The binder covers a patch of strands and adjoining loops on elongation factor 1-beta from a Candidatus Aenigmatarchaeota archaeon, a surface where hydrophobic side chains lie among charged and polar ones.

The target sequence, which may be one domain of the protein, is: MAKVVLTLKVFPSDVSVDLKELKKRIEEKLGSITIKEEPIAFGLTSLILNILIEDKEGEVERIENLLKKINGVGELEVIELTRAL

The starting design is a helical minibinder of 94 residues: NNPFDKFKDDRALLARLRQLNFVPLAMARRAVAKATDARGVRILERTLDALQQFDRSLADVARKRPALRRTAERFMRQVGRAIREAERVLAQNA

Structure prediction before any mutation:
């Protein structure tokens, strides 16, 4: 079974984004995943996602493109890719 | 109150600043693009306020931490561009 854990940071698109609603929209698209809040500064908080995905070409890009379409998602940053056992 | 003061290790603060590199300008540009009605203008005003606080905090880092001065000043130039963009659009909608 070839799976990896994608750790991905989501920045809200602007200061008015409700993080509770943003988490809900992300969960609706990705299902039950781990989402943690990381306060940045100056009223900005990012979300740290841990997503189990298939270890195959294009899968990270697919997840990034899916997330970019969610209302309230601004910048995305891939933090790491770790093999699941 | 400077949120960067919690970082006692210069290396940890450097990593945080690098992580934030593109975020202020991207947020400003999105807010500028949406400032076509009263709600969008209010969001841009809030964004400008956050950017100004960020700029002041970076100036404080540059004064207090010689090892980070160049990095803080580089980031301040990026934040300054974001501030000027926001200010220009707000003046057009006054």
């Amino acid at each position: 079974m070839a799976k990896v854990v994608l750790t991905l940071k989501v920045f809200p698109s602007d200061v008015s984004v409700d993080l509770k609603e943003l988490k809900k929209r992300i969960e609706e698209k990705l299902g039950s995943i781990t989402i943690k809040e990381e306060p940045i500064a100056f009223g900005l908080t990012s979300l740290i996602l841990n997503i189990l995905i298939e270890d195959k070409e294009g899968e990270v890009e697919r997840i990034e493109n899916l997330l970019k379409k969610i209302n309230g998602v601004g910048e995305l940053e891939v933090i790491e890719l770790t093999r699941a056992l | 109150n400077n949120p960067f003061d919690k970082f006692k290790d210069d290396r940890a603060l450097l990593a945080r600043l690098r992580q934030l590199n593109f975020v202020p300008l991207a947020m400003a540009r999105r807010a500028v693009a949406k400032a076509t009605d009263a709600r969008g203008v209010r969001i841009l005003e809030r964004t400008l306020d956050a950017l100004q606080q960020f700029d002041r905090s970076l100036a404080d880092v540059a004064r207090k931490r010689p090892a980070l001065r160049r990095t803080a000043e580089r980031f301040m130039r990026q934040v300054g561009r974001a501030i000027r963009e926001a200010e220009r659009v707000l003046a057009q909608n006054a």

All structures and outcomes here are computed, not measured, and real binding may differ. Each round changes the best binder so far, called the incumbent, and is judged against it.

Round 1. Phe22, in the binder's first helix, rests against the target's Glu75. What does Phe22→Arg do?

Prediction: The change is expected to help, and it is carried forward. The arginine finds no steady partner in this model, although binder Val23 now meets target Glu75. A positive side chain plausibly suits this acidic neighborhood better than an aromatic ring.

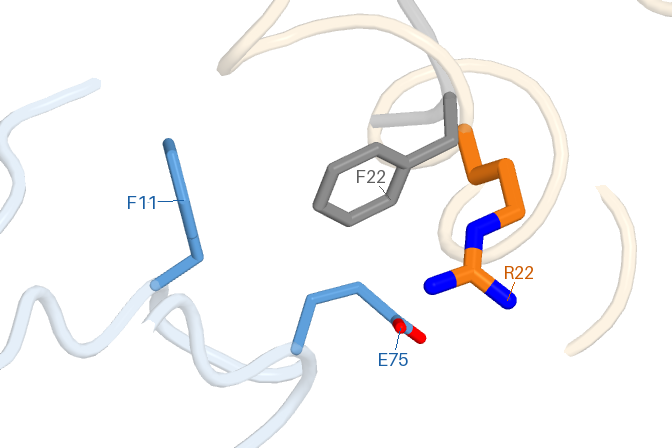
Phe22→Arg beside target Phe11 and Glu75, with the old side chain gray, the new one orange and target residues blue. Here and below, any dashes link polar atoms that lie close in one sampled model; a bond that most other predictions lack is treated as absent in the text.

Round 2. Binder Ala12, in the first helix, has no steady target contact, while Ala50, in the second, grazes target Phe42. What follows from Ala12→Pro with Ala50→Ile?

Prediction: Predicted affinity is much higher, and both changes enter the incumbent. Pro12 stays out of contact, but Ile50 packs against target Phe42 and Leu44. Nearby contacts shift too, with binder Gln19 moving its hydrogen bond from target Lys9 to Glu77. Fuller hydrophobic packing is a likely explanation, though neither change is tested alone.

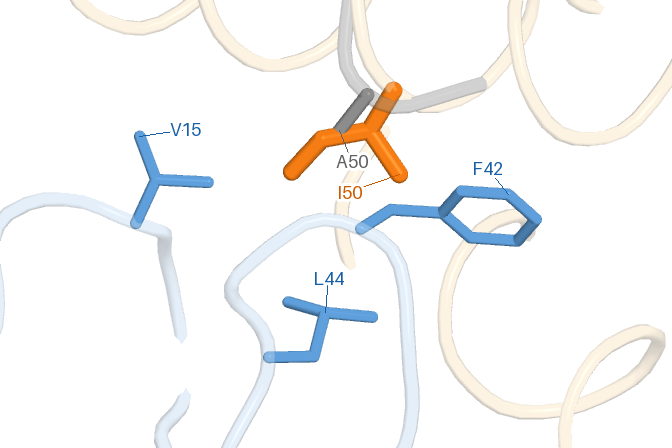
Ala50→Ile with target Val15, Phe42 and Leu44.

Round 3. Lys34, in the first helix, forms a salt bridge with target Asp14. How does Lys34→Arg fare?

Prediction: It is predicted to be harmless but no improvement, so the incumbent stays. Arginine makes the same bridge, suggesting that either positive side chain serves.

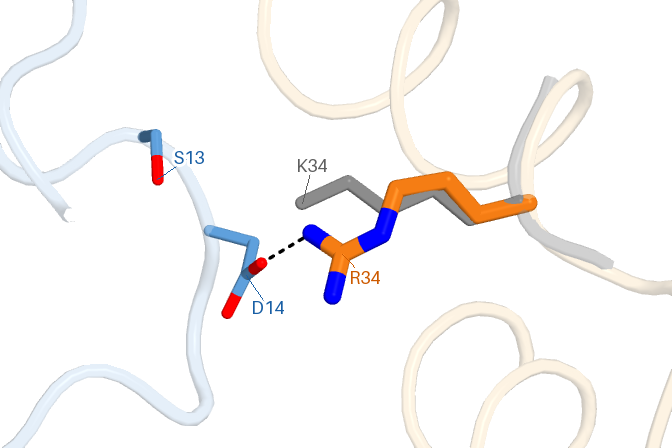
Lys34→Arg with target Ser13 and Asp14.

Round 4. Binder Ala15, in the first helix, makes no lasting contact with the target. What comes of Ala15→Arg?

Prediction: Expected binding is about the same, and alanine remains. The arginine also finds no partner, which probably explains the indifference.

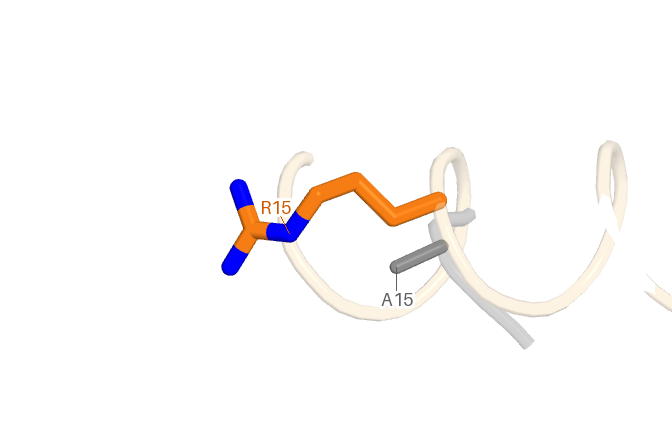
Ala15→Arg, with no target residue near enough to draw.

Round 5. In the incumbent, Arg22 now forms salt bridges with target Glu75 and Glu77. Met27, on the same helix, lies against target Pro12, Asp14 and Leu44. What happens with Arg22→Val and Met27→Val?

Prediction: The pair is predicted to diminish binding greatly and is dropped. Val22 has no steady contact, and Val27 only brushes the target from Pro12 to Val15. Lost charge pairing and shorter reach may both contribute, but their shares cannot be separated.

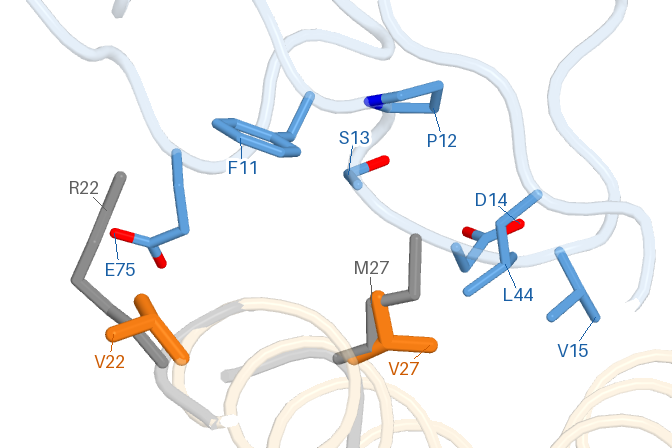
Arg22→Val and Met27→Val with target Phe11 through Val15, Leu44 and Glu75.

Round 6. Val23, in the first helix, sits against target Phe11 and Glu75. What is the effect of Val23→Pro?

Prediction: This is expected to hurt, so valine stays. Proline touches the same residues, but binder Gln19 loses its packing against target Phe11 and its hydrogen bond to Glu77. Proline lacks the backbone hydrogen that would bond to the preceding helical turn, so it may unsettle Gln19.

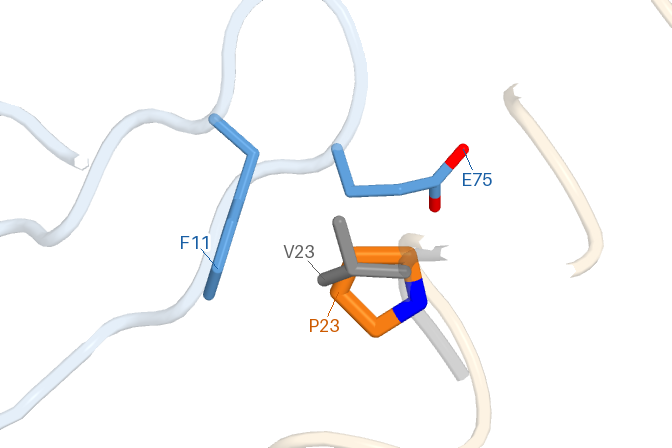
Val23→Pro with target Phe11 and Glu75.

Round 7. Ile43, in the second helix, leans on Asp14 and Ser16 in a target loop. How does Ile43→Lys compare?

Prediction: Predicted affinity is lower, and isoleucine is kept. Lysine touches and hydrogen bonds to target Ser16, but loses the Asp14 contact and forms no salt bridge. Isoleucine's packing seems to be worth more here than an opposite charge placed nearby.

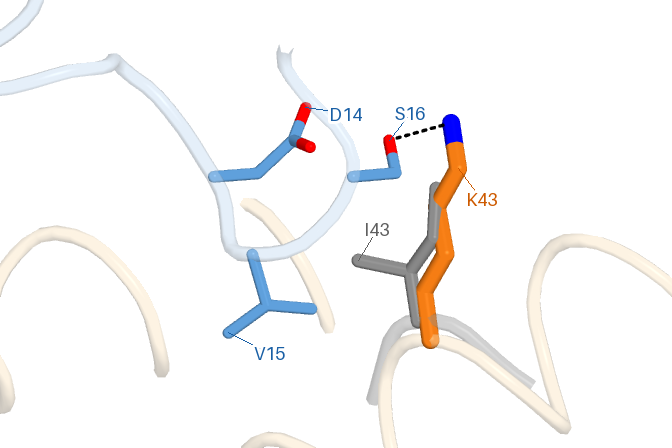
Ile43→Lys with target Asp14, Val15 and Ser16.

Round 8. Binder Arg22 pairs with target Glu75 and Glu77, and binder Met27 covers target Pro12, Asp14 and Leu44. What about Arg22→Pro with Met27→Val?

Prediction: The combination is predicted to be very harmful and is discarded. The binder cannot be placed on the target with confidence, so no new contacts can be read. Lost salt bridges, a proline within the helix and a shorter residue at 27 are all possible causes.

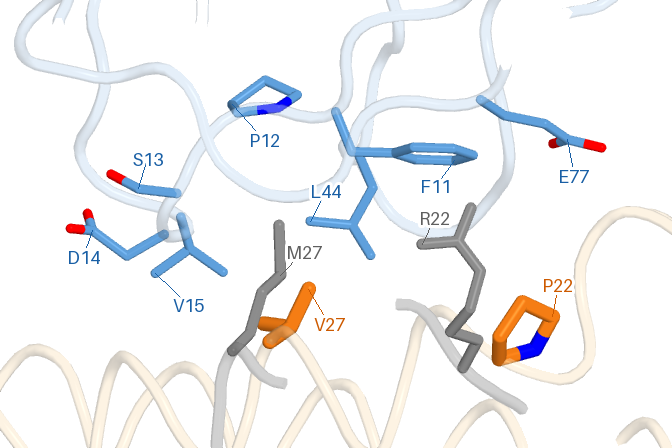
Arg22→Pro and Met27→Val with target Phe11 through Val15, Leu44 and Glu77.

Round 9. Pro24, in the first helix, only just reaches target Leu44. What does Pro24→Leu bring?

Prediction: It is predicted to boost binding and joins the incumbent. Leucine packs against target Leu44, although binder Ser57 eases off target Phe42. The gain may come from added hydrophobic contact, a more regular helix, or both.

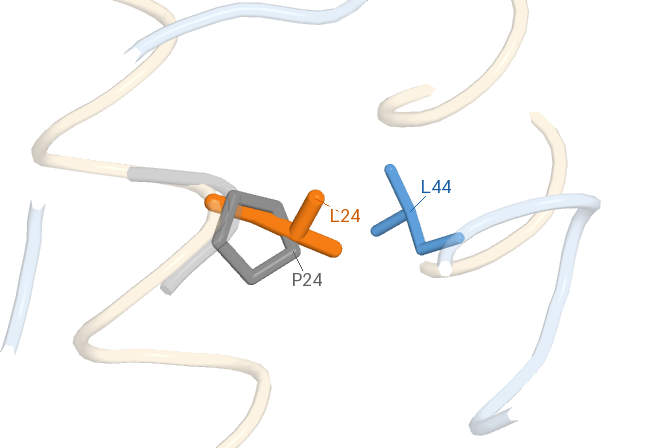
Pro24→Leu with target Leu44.

Round 10. Arg46, in the second helix, lies against target Val15 and hydrogen bonds to its backbone. Where does Arg46→Ile lead?

Prediction: The design is level with the incumbent by the score and is not adopted. Isoleucine keeps the Val15 contact without the hydrogen bond, which suggests that the bond adds little.

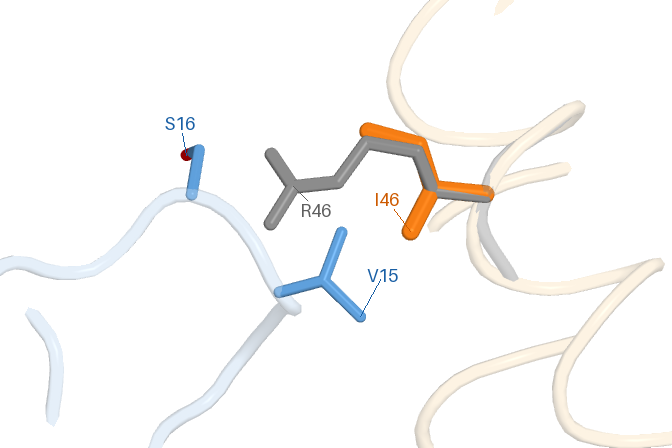
Arg46→Ile with target Val15 and Ser16.

Round 11. Ala26, in the first helix, touches target Glu75, and Ser57, in the second, skims target Phe42. What results from Ala26→Ile with Ser57→Asp?

Prediction: The design is inferior by the score, and neither change is kept. Both new residues have much the same contacts as before, but binder Arg22 loses its bridge to target Glu77. Isoleucine may crowd that arginine from one turn away, or aspartate may be poorly suited beside a hydrophobic ring.

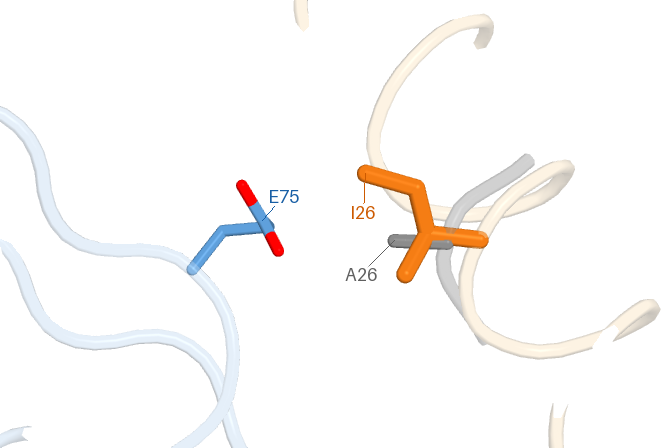
Ala26→Ile with target Glu75.

Round 12. Binder Arg46 still meets target Val15 through packing and a backbone hydrogen bond. How does Arg46→Leu do?

Prediction: Predicted affinity hardly moves, and arginine stays. Leucine packs against Val15 as isoleucine does, so a nonpolar contact appears sufficient here.

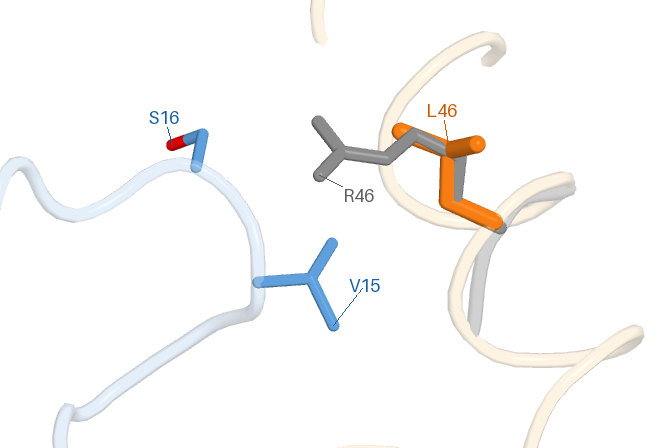
Arg46→Leu with target Val15 and Ser16.

Round 13. Arg16, in the first helix, bridges to target Glu38 but also sits near the target's positive Lys9. What does the charge reversal Arg16→Glu do?

Prediction: It is expected neither to help nor to hurt, and the incumbent stands. Glutamate merely brushes target Ile40, while binder Gln19 gains a hydrogen bond to target Lys9. Losing an attraction and a repulsion together may roughly cancel out.

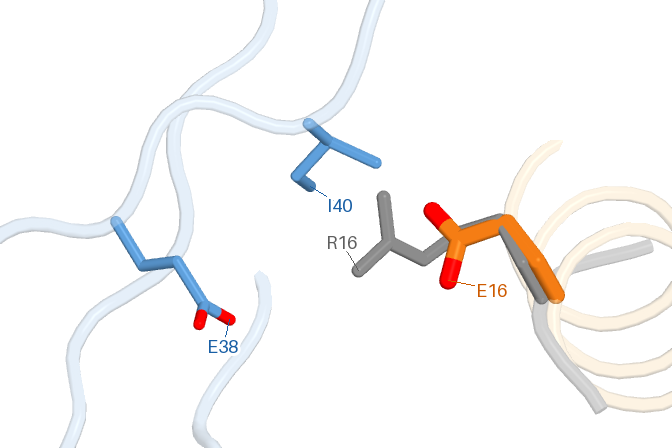
Arg16→Glu with target Glu38 and Ile40.

Round 14. Phe54, in the second helix, presses on target Phe42. What follows from Phe54→Met?

Prediction: Modelled binding is essentially unchanged, so phenylalanine remains. Methionine holds the contact, and binder Leu20 and Ser57 also settle against target Phe42. An aromatic partner does not seem necessary at 54.

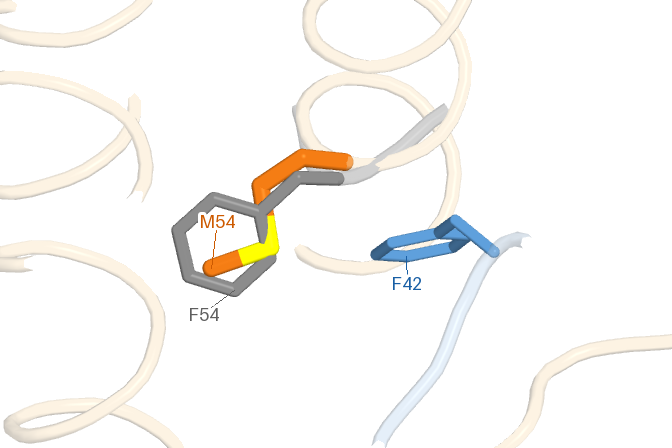
Phe54→Met with target Phe42.

Round 15. Binder Met27 touches target Pro12, Asp14 and Leu44. Arg30, a turn along, touches target Ser13 and Gly74 and bridges to Glu75. What comes of Met27→Gln with Arg30→Gly?

Prediction: Together they are predicted to be harmless, without displacing the incumbent. Glycine gives up the arginine's contacts, while glutamine hydrogen bonds to the backbone of target Pro12 and lies against Ser13 and Asp14. Either the glutamine offsets a loss, or Arg30 matters less than its contacts suggest.

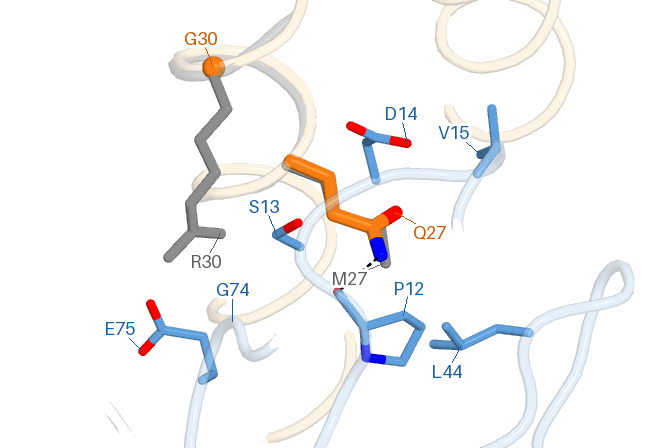
Met27→Gln and Arg30→Gly with target Pro12 through Val15, Leu44, Gly74 and Glu75.

Round 16. Gln53, in the second helix, rests on target Phe42. How does Gln53→Arg compare?

Prediction: The two are about equal by the score, and glutamine stays. Arginine meets the same ring, probably because both side chains offer a nonpolar stem.

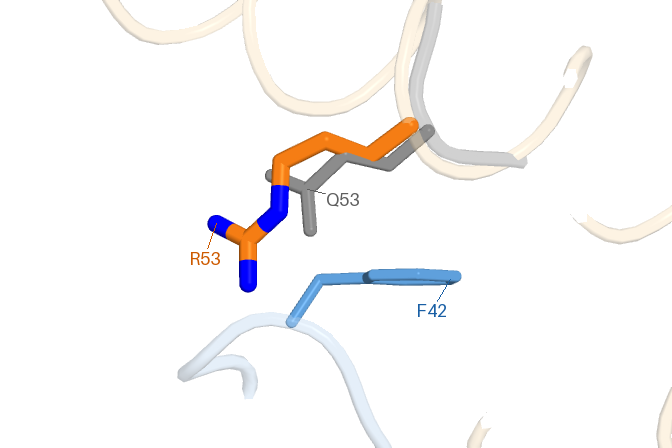
Gln53→Arg with target Phe42.

Round 17. Binder Val23 contacts target Phe11 and Glu75. What happens with Val23→Trp?

Prediction: Predicted affinity is about the same, and valine is retained. Tryptophan spreads across target Phe11, Pro12, Ile40, Leu44, Thr45 and Ser46 and hydrogen bonds to the Pro12 backbone. However, binder Arg22 loses its bridge to target Glu77, which may offset the wider contact.

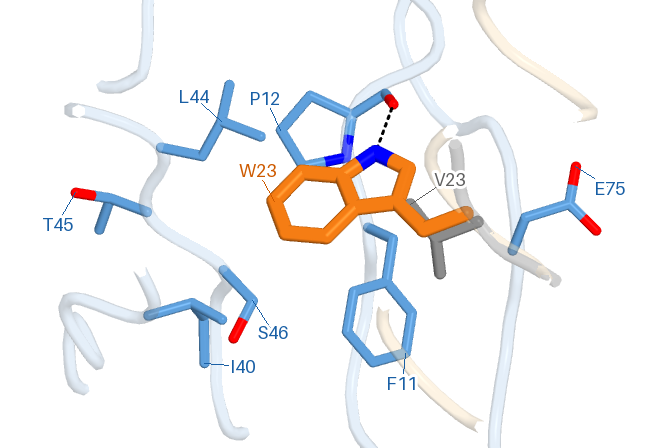
Val23→Trp with target Phe11, Pro12, Ile40, Leu44, Thr45, Ser46 and Glu75.

Round 18. Gln19, in the first helix, touches target Phe11 and hydrogen bonds to Glu77, while binder Glu73, in the third, has no steady target contact. What do Gln19→Glu and Glu73→Arg do?

Prediction: No clear effect on binding is expected, and neither is adopted. Glu19 still touches target Phe11 and gains a salt bridge with Lys9, but its charge lies near Glu77, so attraction and repulsion may balance. Binder Arg73 remains out of contact.

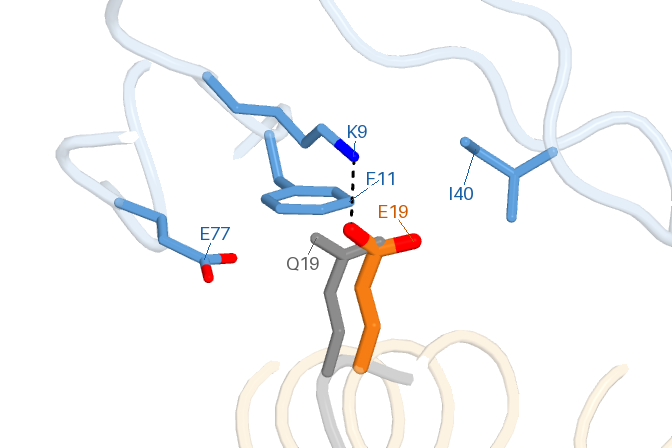
Gln19→Glu with target Lys9, Phe11, Ile40 and Glu77.

Round 19. Binder Ile50 nestles against target Phe42 and Leu44. What is the effect of Ile50→Trp?

Prediction: The change is predicted to be neutral, so isoleucine stays. Tryptophan keeps those contacts, adds target Val15 and Gly43, and hydrogen bonds to the Phe42 backbone, while binder Met27 loses touch with target Leu44. Isoleucine may already supply most of the useful packing.

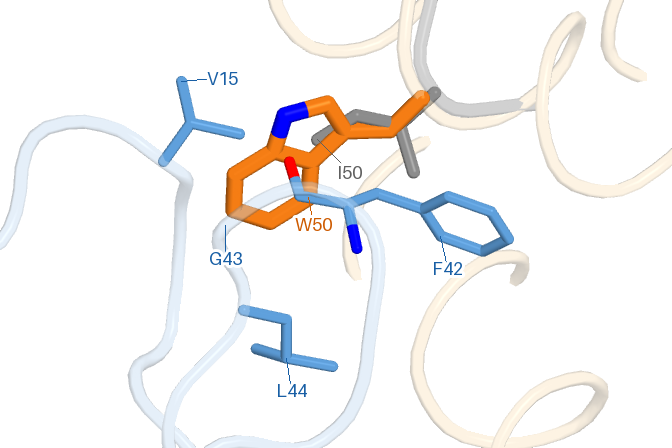
Ile50→Trp with target Val15, Phe42, Gly43 and Leu44.

The best design overall is the incumbent from round 9, carrying Ala12→Pro, Phe22→Arg, Pro24→Leu and Ala50→Ile. Its predicted affinity is much higher than that of the start, and its interface is modelled with confidence.

Its sequence is: NNPFDKFKDDRPLLARLRQLNRVLLAMARRAVAKATDARGVRILERTLDILQQFDRSLADVARKRPALRRTAERFMRQVGRAIREAERVLAQNA

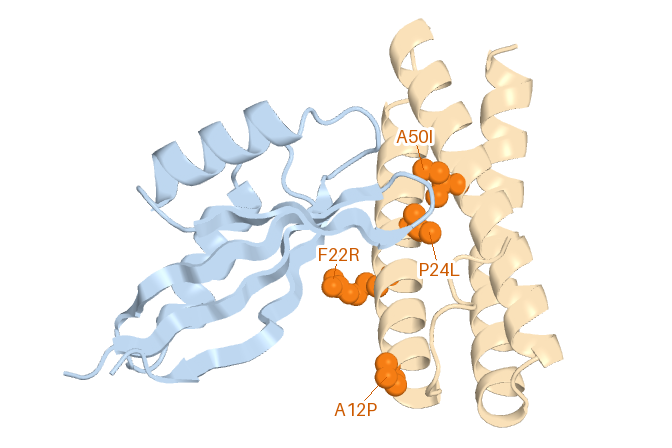
The whole final complex, with the target pale blue, the binder pale orange and side chains that differ from the start as orange spheres.

The predictions favor a binder whose first two helices combine hydrophobic packing with a well-placed positive charge. Around target Phe42 and Leu44, they favor substantial nonpolar binder side chains: leucine at 24, isoleucine or tryptophan at 50, and phenylalanine or methionine at 54. Facing target Glu75 and Glu77, they favor arginine at 22. Along the target stretch from Pro12 to Ser16, they favor isoleucine over lysine at 43, and possibly a long side chain at 27. Binder positions 16, 34, 46 and 53 tolerate the alternatives tried, and enlarging 23 or 50 to tryptophan adds contacts without a predicted gain.

The predictions argue against proline at binder positions 23 and 24, and against giving up Arg22 and Met27 together. They also disfavor isoleucine at 26 combined with aspartate at 57.